# Nanobody mutations against the ribosomal silencing factor RsfS

The target, ribosomal silencing factor RsfS from Eubacterium: MDLISKIEMISNALEDRKGYDIKKLDVRNVSPMCDAFVIVSGSNKNQLQALCDAVEEVCSDNGIKLKEREGRAESGWILLDYSDIIVHIFSSEMREFYNLDHTWKDASIIA

The starting nanobody, numbered sequentially along its chain: QVQLQESGGGLVQPGGSLRLSCAASGTTSILGLMGWYRQAPGKERELVASITSDGRSRYAESVEGRFTISRDNVKNTLYLQMNSLKPEDTAMYYCRDYQYMSWGQGTQVTVSS

The predicted pose of the binder on its target:
Amino acid sequence: MDLISKIEMISNALEDRKGYDIKKLDVRNVSPMCDAFVIVSGSNKNQLQALCDAVEEVCSDNGIKLKEREGRAESGWILLDYSDIIVHIFSSEMREFYNLDHTWKDASIIA
Amino acid sequence: QVQLQESGGGLVQPGGSLRLSCAASGTTSILGLMGWYRQAPGKERELVASITSDGRSRYAESVEGRFTISRDNVKNTLYLQMNSLKPEDTAMYYCRDYQYMSWGQGTQVTVSS
Repeated sequence: MDLISKIEMISNALEDRKGYDIKKLDVRNVSPMCDAFVIVSGSNKNQLQALCDAVEEVCSDNGIKLKEREGRAESGWILLDYSDIIVHIFSSEMREFYNLDHTWKDASIIA
Repeated sequence: QVQLQESGGGLVQPGGSLRLSCAASGTTSILGLMGWYRQAPGKERELVASITSDGRSRYAESVEGRFTISRDNVKNTLYLQMNSLKPEDTAMYYCRDYQYMSWGQGTQVTVSS
């Protein structure tokens, strides 16, 4: 499955679970370790876990293996590492606190 | 390509202090969000502390009040001051960069009486 199709599959799973402020970034020009970030917000820790579970389910169903999972819903930040795609799941508070969107100013936005 | 190199680990008695450093090379830009992680044998790697490019920091509950993360954006160097060390702080400590998704090779901290 090509990169854009994976990103759209992940994005659709996040939308189905009411994830919001979804941002898709092409980071190939700024990172040798991965190709894209998908960033999403959730309203509470139960929704953060549901967003995480939805991504893991759709990726598993399509034979896309999780390399590493970092963080927890209780902390307001979950990172799912699928090697070429990194999915960042944030509470709105933690997303603003870390200001991750600004730290990748050289990345390209994927529409 | 960004490369991260940790230093400053070692053997220390309970109650002691260590200061870890992480030097970044391969870029002239200020790095964004950075963090320190640790991994003890048989355990999952855990976030210890993180710091934004403008100096805002957060800590794992287990280290809050004892550890201080800081950075020098001129030198592109990340620091972790570890005070009041406990045996449960024994782990390999890794520097993490979220802009380039880089890891360092790690530096061992051993707290033993």

All structures and binding changes here are computer predictions, not laboratory measurements.

## Positions in CDR2 and CDR3

The first design, S50D+R58P+Y100S, weakens predicted affinity for the target. Neither it nor the starting nanobody settles into a reliable pose, so contacts cannot explain the difference. The starting sequence remains the parent, the best design so far and the base for the next mutations.

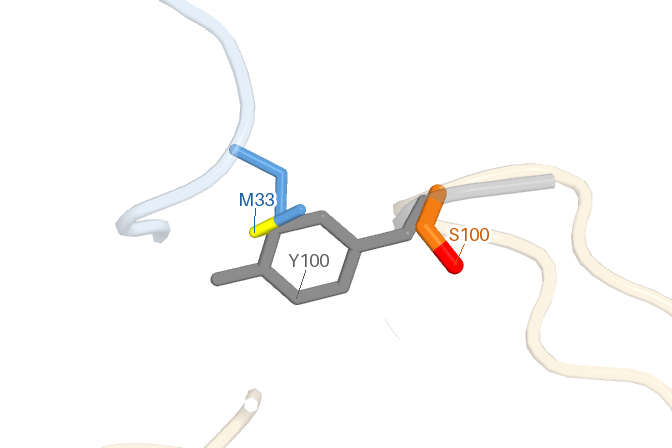
Y100S near target Met33, with the old binder laid onto the new pose, the old side chain in gray, the new one in orange and target residues in blue. Throughout, dashed lines are the polar contacts of just the one model drawn; the description keeps to bonds found in a majority of the models.

Benchmarked against the parent, the R58H variant ranks higher for predicted binding. A defined pose now emerges, with the binder's CDR2 residue His58 resting against Met94 and Phe97 in a helical part of the target. A compact ring plausibly suits these nonpolar side chains better than a long, charged arginine does. This design becomes the parent.

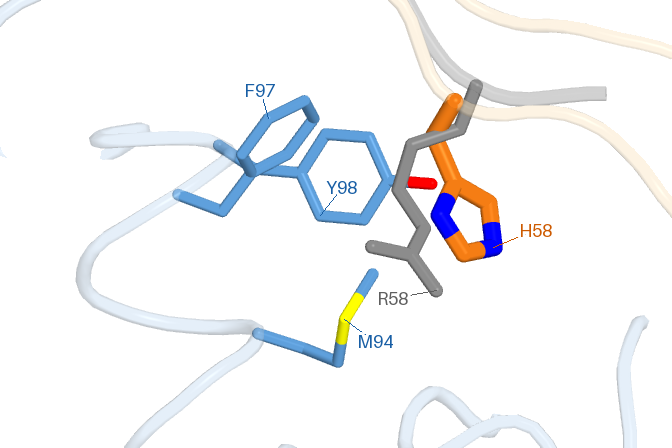
R58H with target Met94, Phe97 and Tyr98.

## The loops around target Trp77, Phe97 and Trp104

As a result of L33P+Y100K, predicted affinity drops sharply. In the parent, Leu33 of CDR1 nestles against the target's Trp77, Tyr98 and Leu100. The binder's Tyr100, in CDR3, lies against target Val30 and Pro32 and makes a backbone hydrogen bond to Ser31. Both mutations alter nonpolar contacts, and either could be why the pose becomes uncertain.

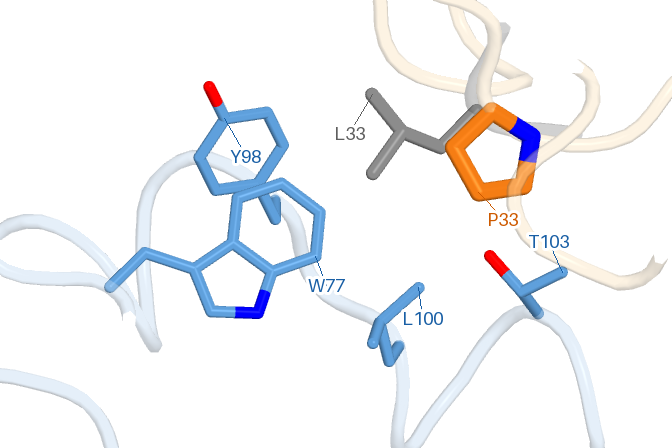
L33P with target Trp77, Tyr98, Leu100 and Thr103.

With Q99H, modelled binding weakens greatly. The parent's Gln99, in CDR3, leans on target Trp104, whereas the variant has no dependable pose. Histidine can pack well against tryptophan, so this contact alone does not explain the loss.

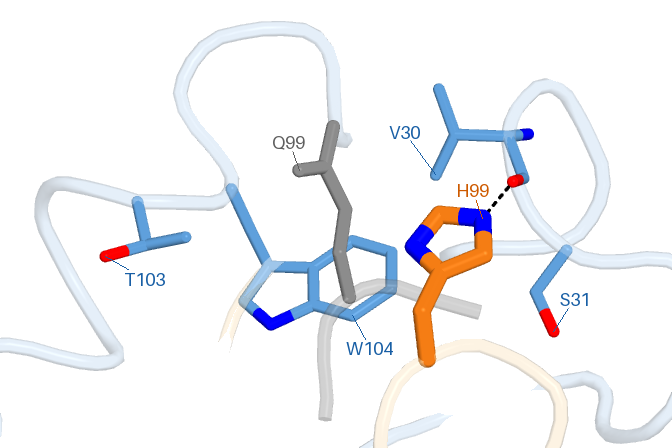
Q99H with target Val30, Ser31, Thr103 and Trp104.

The CDR2 pair R56I+S57L substantially lowers predicted affinity. The parent's Arg56 lies against target Phe97 and hydrogen-bonds to its backbone, while Ser57 only grazes it. Isoleucine's side chain cannot donate that bond, which may contribute to the loss of a clear pose, though the leucine could also matter.

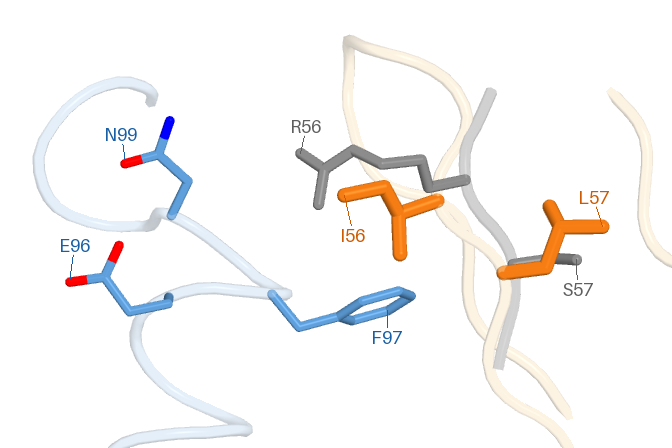
R56I+S57L laid onto the parent's pose, near target Glu96, Phe97 and Asn99.

Compared with the parent, G32R+R56N+Y100G ranks far lower for predicted binding. It puts a long, charged side chain on CDR1, where Gly32 just brushes target Thr103. It also shortens the binder residue that reaches target Phe97 and removes the ring lying on Val30 and Pro32. No reliable pose remains, and the three effects cannot be separated.

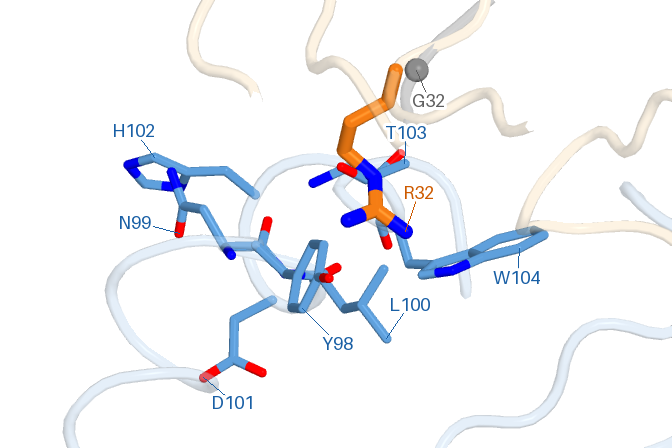
G32R laid onto the parent's pose, near target Leu100, Thr103 and Trp104.

Following G32I alone, computed affinity decreases. The light touch of the binder's Gly32 on target Thr103 gives way to an uncertain pose. Glycine takes little room and permits backbone angles that a branched residue resists, so isoleucine may crowd the site or distort CDR1.

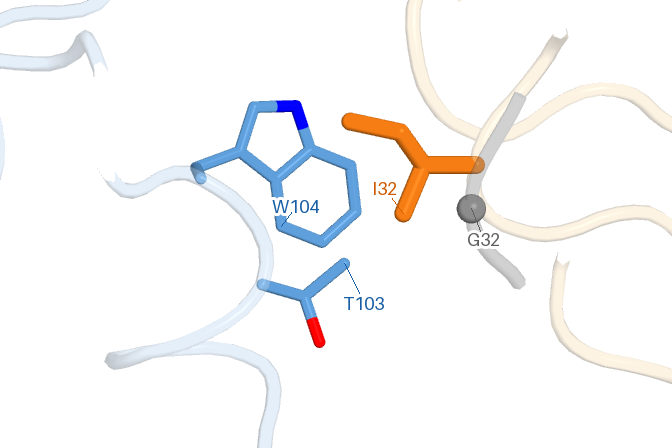
G32I with target Thr103 and Trp104.

With L33P+Q99H+Y100K, predicted binding is much weaker. This design combines two earlier sets of mutations, changing the binder's contacts with the target's Trp77 region, Trp104 and the Val30 to Pro32 loop at once. Neither set rescues the other, and the model again finds no convincing pose.

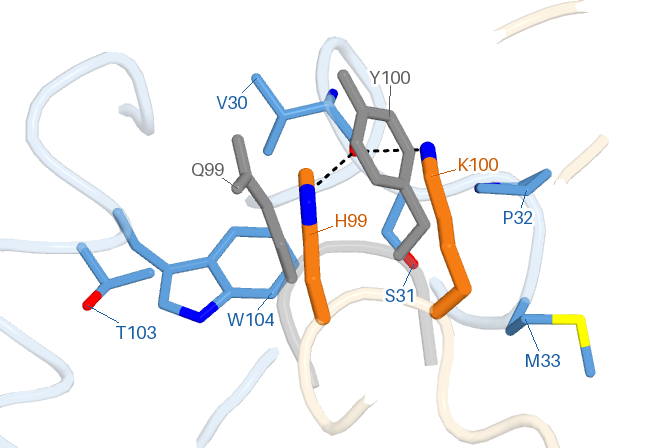
Y100K and Q99H with target Val30, Ser31, Pro32 and Trp104.

## The base of CDR3 and the neighboring loops

The CDR3 combination R96L+Q99D+Y100T greatly reduces expected affinity. The parent's Arg96 forms a salt bridge with Glu70 on a target strand, which leucine cannot do. Aspartate adds negative charge where the binder meets target Trp104, and threonine offers less surface to Val30 and Pro32 than tyrosine. Any of these might account for the unsettled pose.

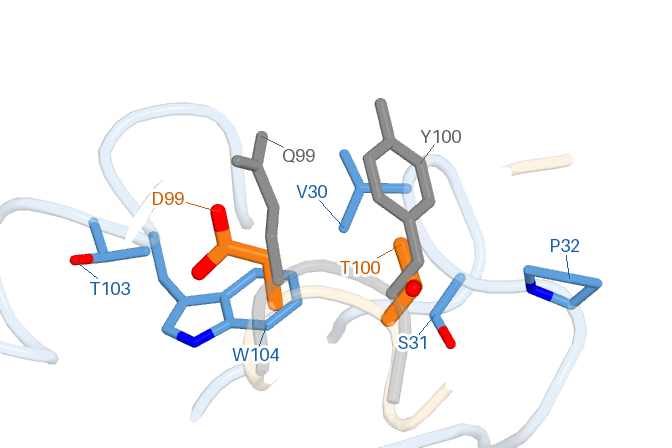
Q99D and Y100T laid onto the parent's pose, near target Val30, Pro32 and Trp104.

Set against the parent, G32L+R56E+S57Y ranks far lower for modelled binding. Bulky side chains replace the binder's small Gly32 and Ser57, which only skim target Thr103 and Phe97. Glutamate at binder position 56 reverses the charge and cannot donate a hydrogen bond to the Phe97 backbone. Crowding and the missing bond are both possible reasons why no clear pose forms.

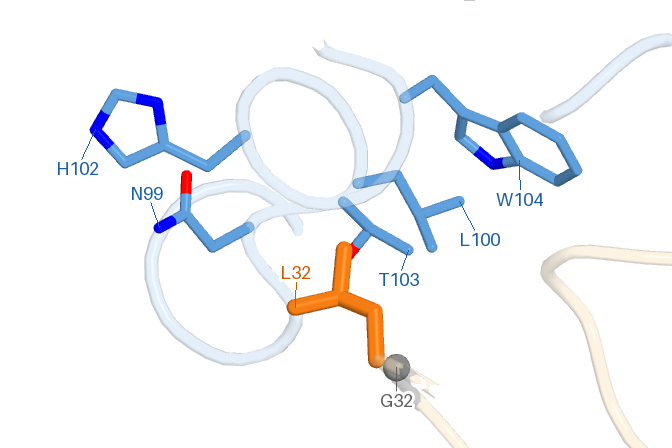
G32L laid onto the parent's pose, near target Leu100, Thr103 and Trp104.

As a result of S57R+R96N, predicted affinity falls. The binder gains an arginine at its glancing contact with target Phe97 and loses the one paired with Glu70. Net charge is unchanged, yet the pose becomes unreliable. This hints that the placement of the charge matters, although S57R may do harm of its own.

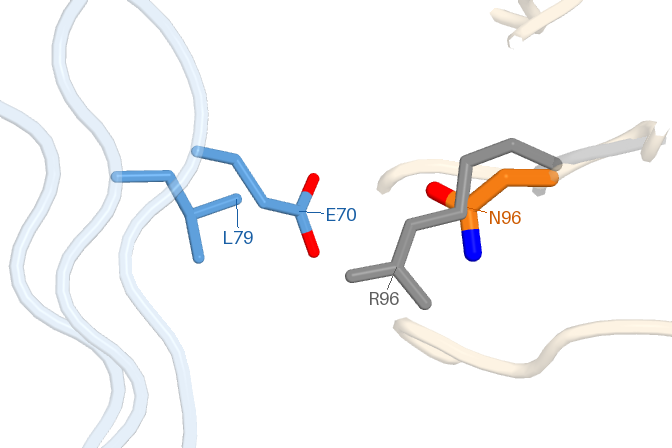
R96N laid onto the parent's pose, near target Glu70 and Leu79.

With L33P by itself, computed binding weakens sharply and the pose is no longer well defined. Proline has less reach than leucine and restricts the backbone. This parent probably relies on Leu33 extending to target Trp77, Tyr98 and Leu100, so that mutation could be enough to explain the earlier losses that included it.

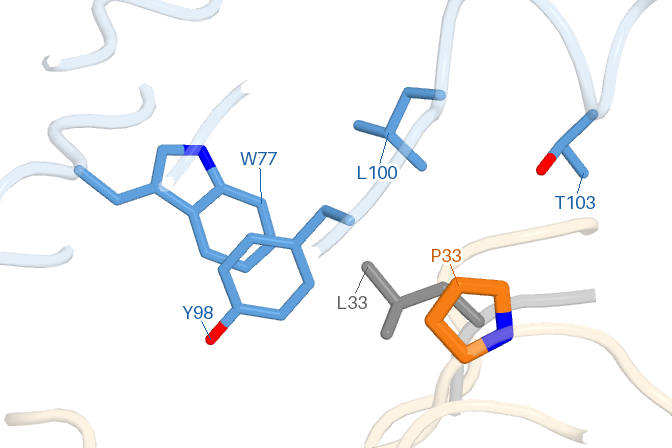
L33P with target Trp77, Tyr98, Leu100 and Thr103.

## CDR3 from position 98 to 102

The Q99H+Y100K+S102I design improves predicted affinity for the target. The binder's His99 keeps the contact with target Trp104. Lys100 gives up tyrosine's packing on Val30 and Pro32 but retains the backbone hydrogen bond to Ser31. Ile102 now rests on target Pro32, where serine had no lasting contact. Two unchanged binder residues also engage: Met101 with target Cys34 and Leu79, and Thr52 with target Tyr98.

Q99H was unfavorable alone, so its effect depends on its neighbors. Isoleucine may take over the nonpolar role of the lost tyrosine, but S102I is never tested separately. All three mutations pass into the new parent.

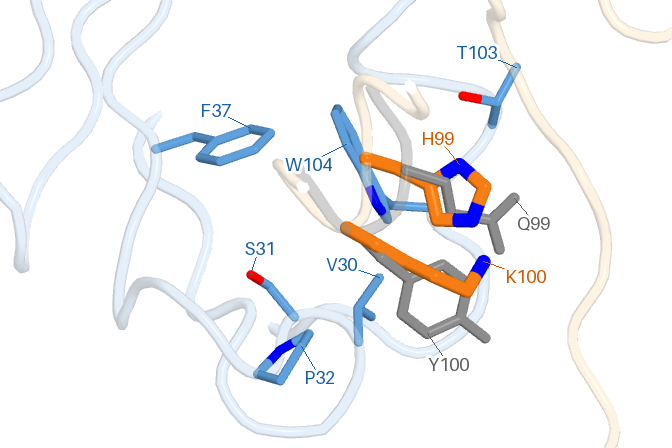
Q99H and Y100K with target Val30, Ser31, Pro32 and Trp104.

Relative to this parent, Y98F+K100R ranks higher for predicted binding. The binder's Phe98 sits against target Trp77 as tyrosine did, and Arg100 keeps the backbone bond to Ser31. Dropping a hydroxyl may suit the aromatic surface, but the contacts are essentially the same and do not reveal which mutation helps. Both are carried forward.

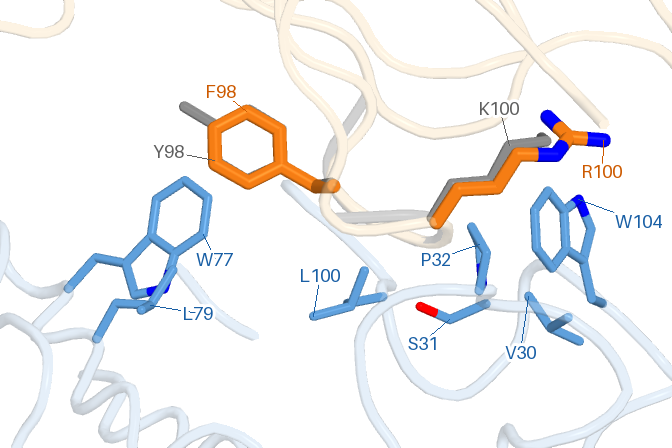
Y98F and K100R with target Val30, Ser31, Trp77 and Leu79.

## CDR2, CDR1 and binder position 96

After R56E+S57G, expected affinity decreases steeply, with no trustworthy pose. The binder loses the arginine that lies along target Phe97 and bonds to its backbone, and glycine may loosen CDR2. The new glutamate could also be repelled by the target's nearby Glu96. Every replacement of Arg56 has fared poorly, but always alongside other mutations.

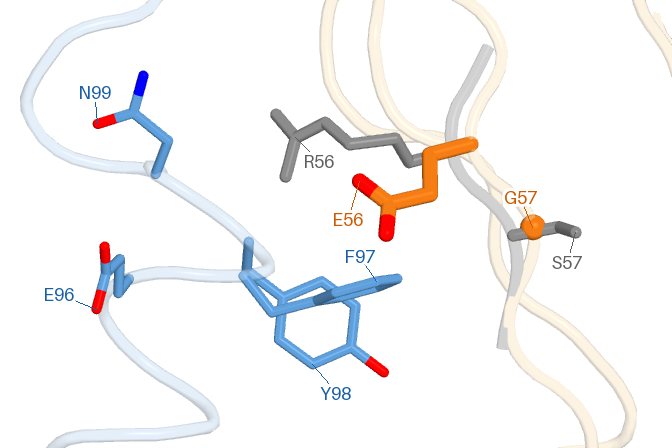
R56E+S57G laid onto the parent's pose, near target Glu96, Phe97 and Tyr98.

With T52V, predicted binding weakens. Valine is about the size of threonine, with a methyl in place of the hydroxyl, and both contact target Tyr98 from CDR2. The contacts offer no explanation for the decline, and the parent keeps Thr52.

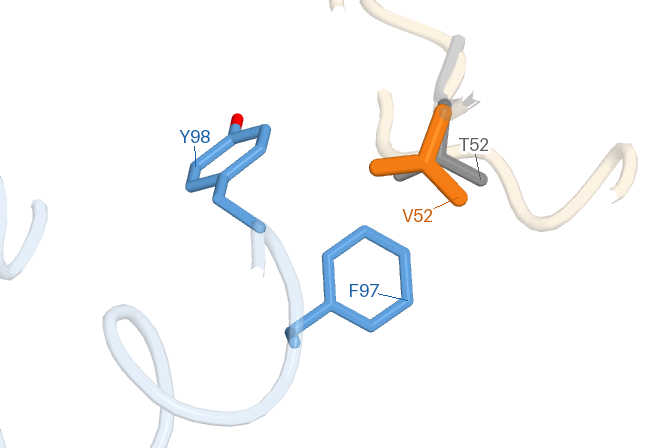
T52V with target Phe97 and Tyr98.

The combination I30T+L33P+T52V raises predicted affinity. The binder's Pro33 only grazes target Tyr98 and Leu100, giving up leucine's contact with Trp77. Val52 now meets target Phe97 instead of Tyr98, and the binder's Phe98 gains a contact with that tyrosine. The binder's Arg56 lets go of Phe97, and its Tyr37 loses a hydrogen bond to target Glu70. Binder position 30, in CDR1, has no stable contact before or after.

L33P was unfavorable alone in an earlier parent, and T52V in this one. Together with I30T they appear to allow a repacking, in which CDR3 covers some of the surface that CDR1 vacates. No single mutation can take the credit, and all three enter the parent.

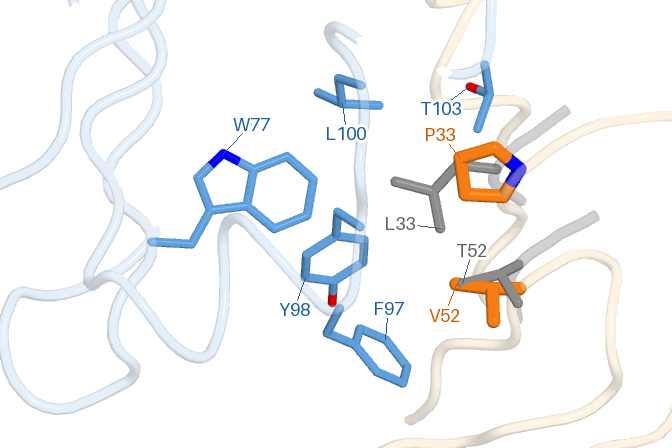
L33P and T52V with target Trp77, Phe97, Tyr98 and Leu100.

Benchmarked against that parent, R96S ranks far lower for predicted binding. Serine is too short and lacks the charge to replace the binder's salt bridge with target Glu70, and the pose becomes uncertain. This single mutation agrees with the leucine and asparagine designs, suggesting that the charge pair anchors the interface.

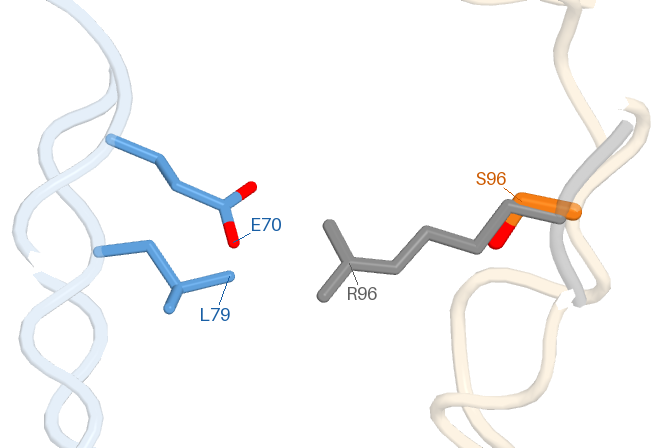
R96S laid onto the parent's pose, near target Glu70 and Leu79.

## What RsfS asks of a binder

The best design overall carries I30T+L33P+T52V+R58H+Y98F+Q99H+Y100R+S102I. It has a well-defined modelled interface and is predicted to bind far better than the starting nanobody.

Its sequence: QVQLQESGGGLVQPGGSLRLSCAASGTTSTLGPMGWYRQAPGKERELVASIVSDGRSHYAESVEGRFTISRDNVKNTLYLQMNSLKPEDTAMYYCRDFHRMIWGQGTQVTVSS

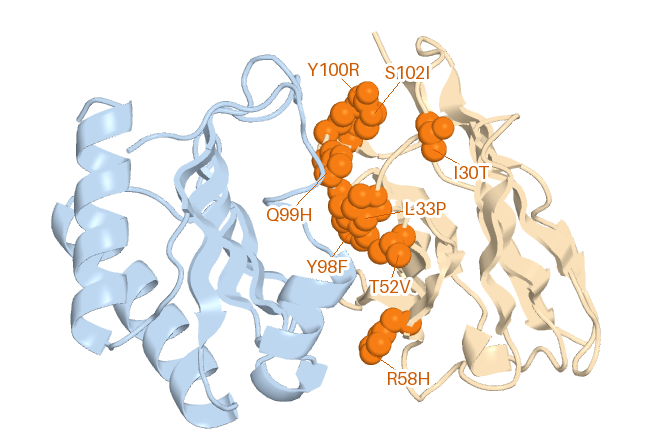
The whole complex, with the target in pale blue, the binder in pale orange and side chains that differ from the start as orange spheres.

The predictions favor a CDR3 that pairs one well-placed positive charge with broad nonpolar contact. The binder's Arg96 holds the salt bridge to target Glu70. Its aromatic Phe98 meets target Trp77 and Tyr98, and His99 lies against Trp104 while hydrogen-bonding to Thr103 and Trp104. Hydrophobic Met101 covers target Phe37 and Leu79, and Ile102 covers Pro32 and Met33. In this setting a long side chain suits binder position 100, where arginine touches target Val30 and keeps the backbone bond to Ser31.

On the target's helical patch, the predictions favor compact CDR2 side chains: His58 against Met94 and Phe97, Val52 against Phe97, and Ser50 touching and hydrogen-bonding to Tyr98.

They disfavor removing the binder's Arg96 or putting bulk at Gly32. Arg56 and Ser57 are safest left alone, although neither is tested singly and Arg56 no longer contacts Phe97 in the best design. His99, Pro33 and Val52 are favored only in combination, so each should be judged together with the mutations that accompany it.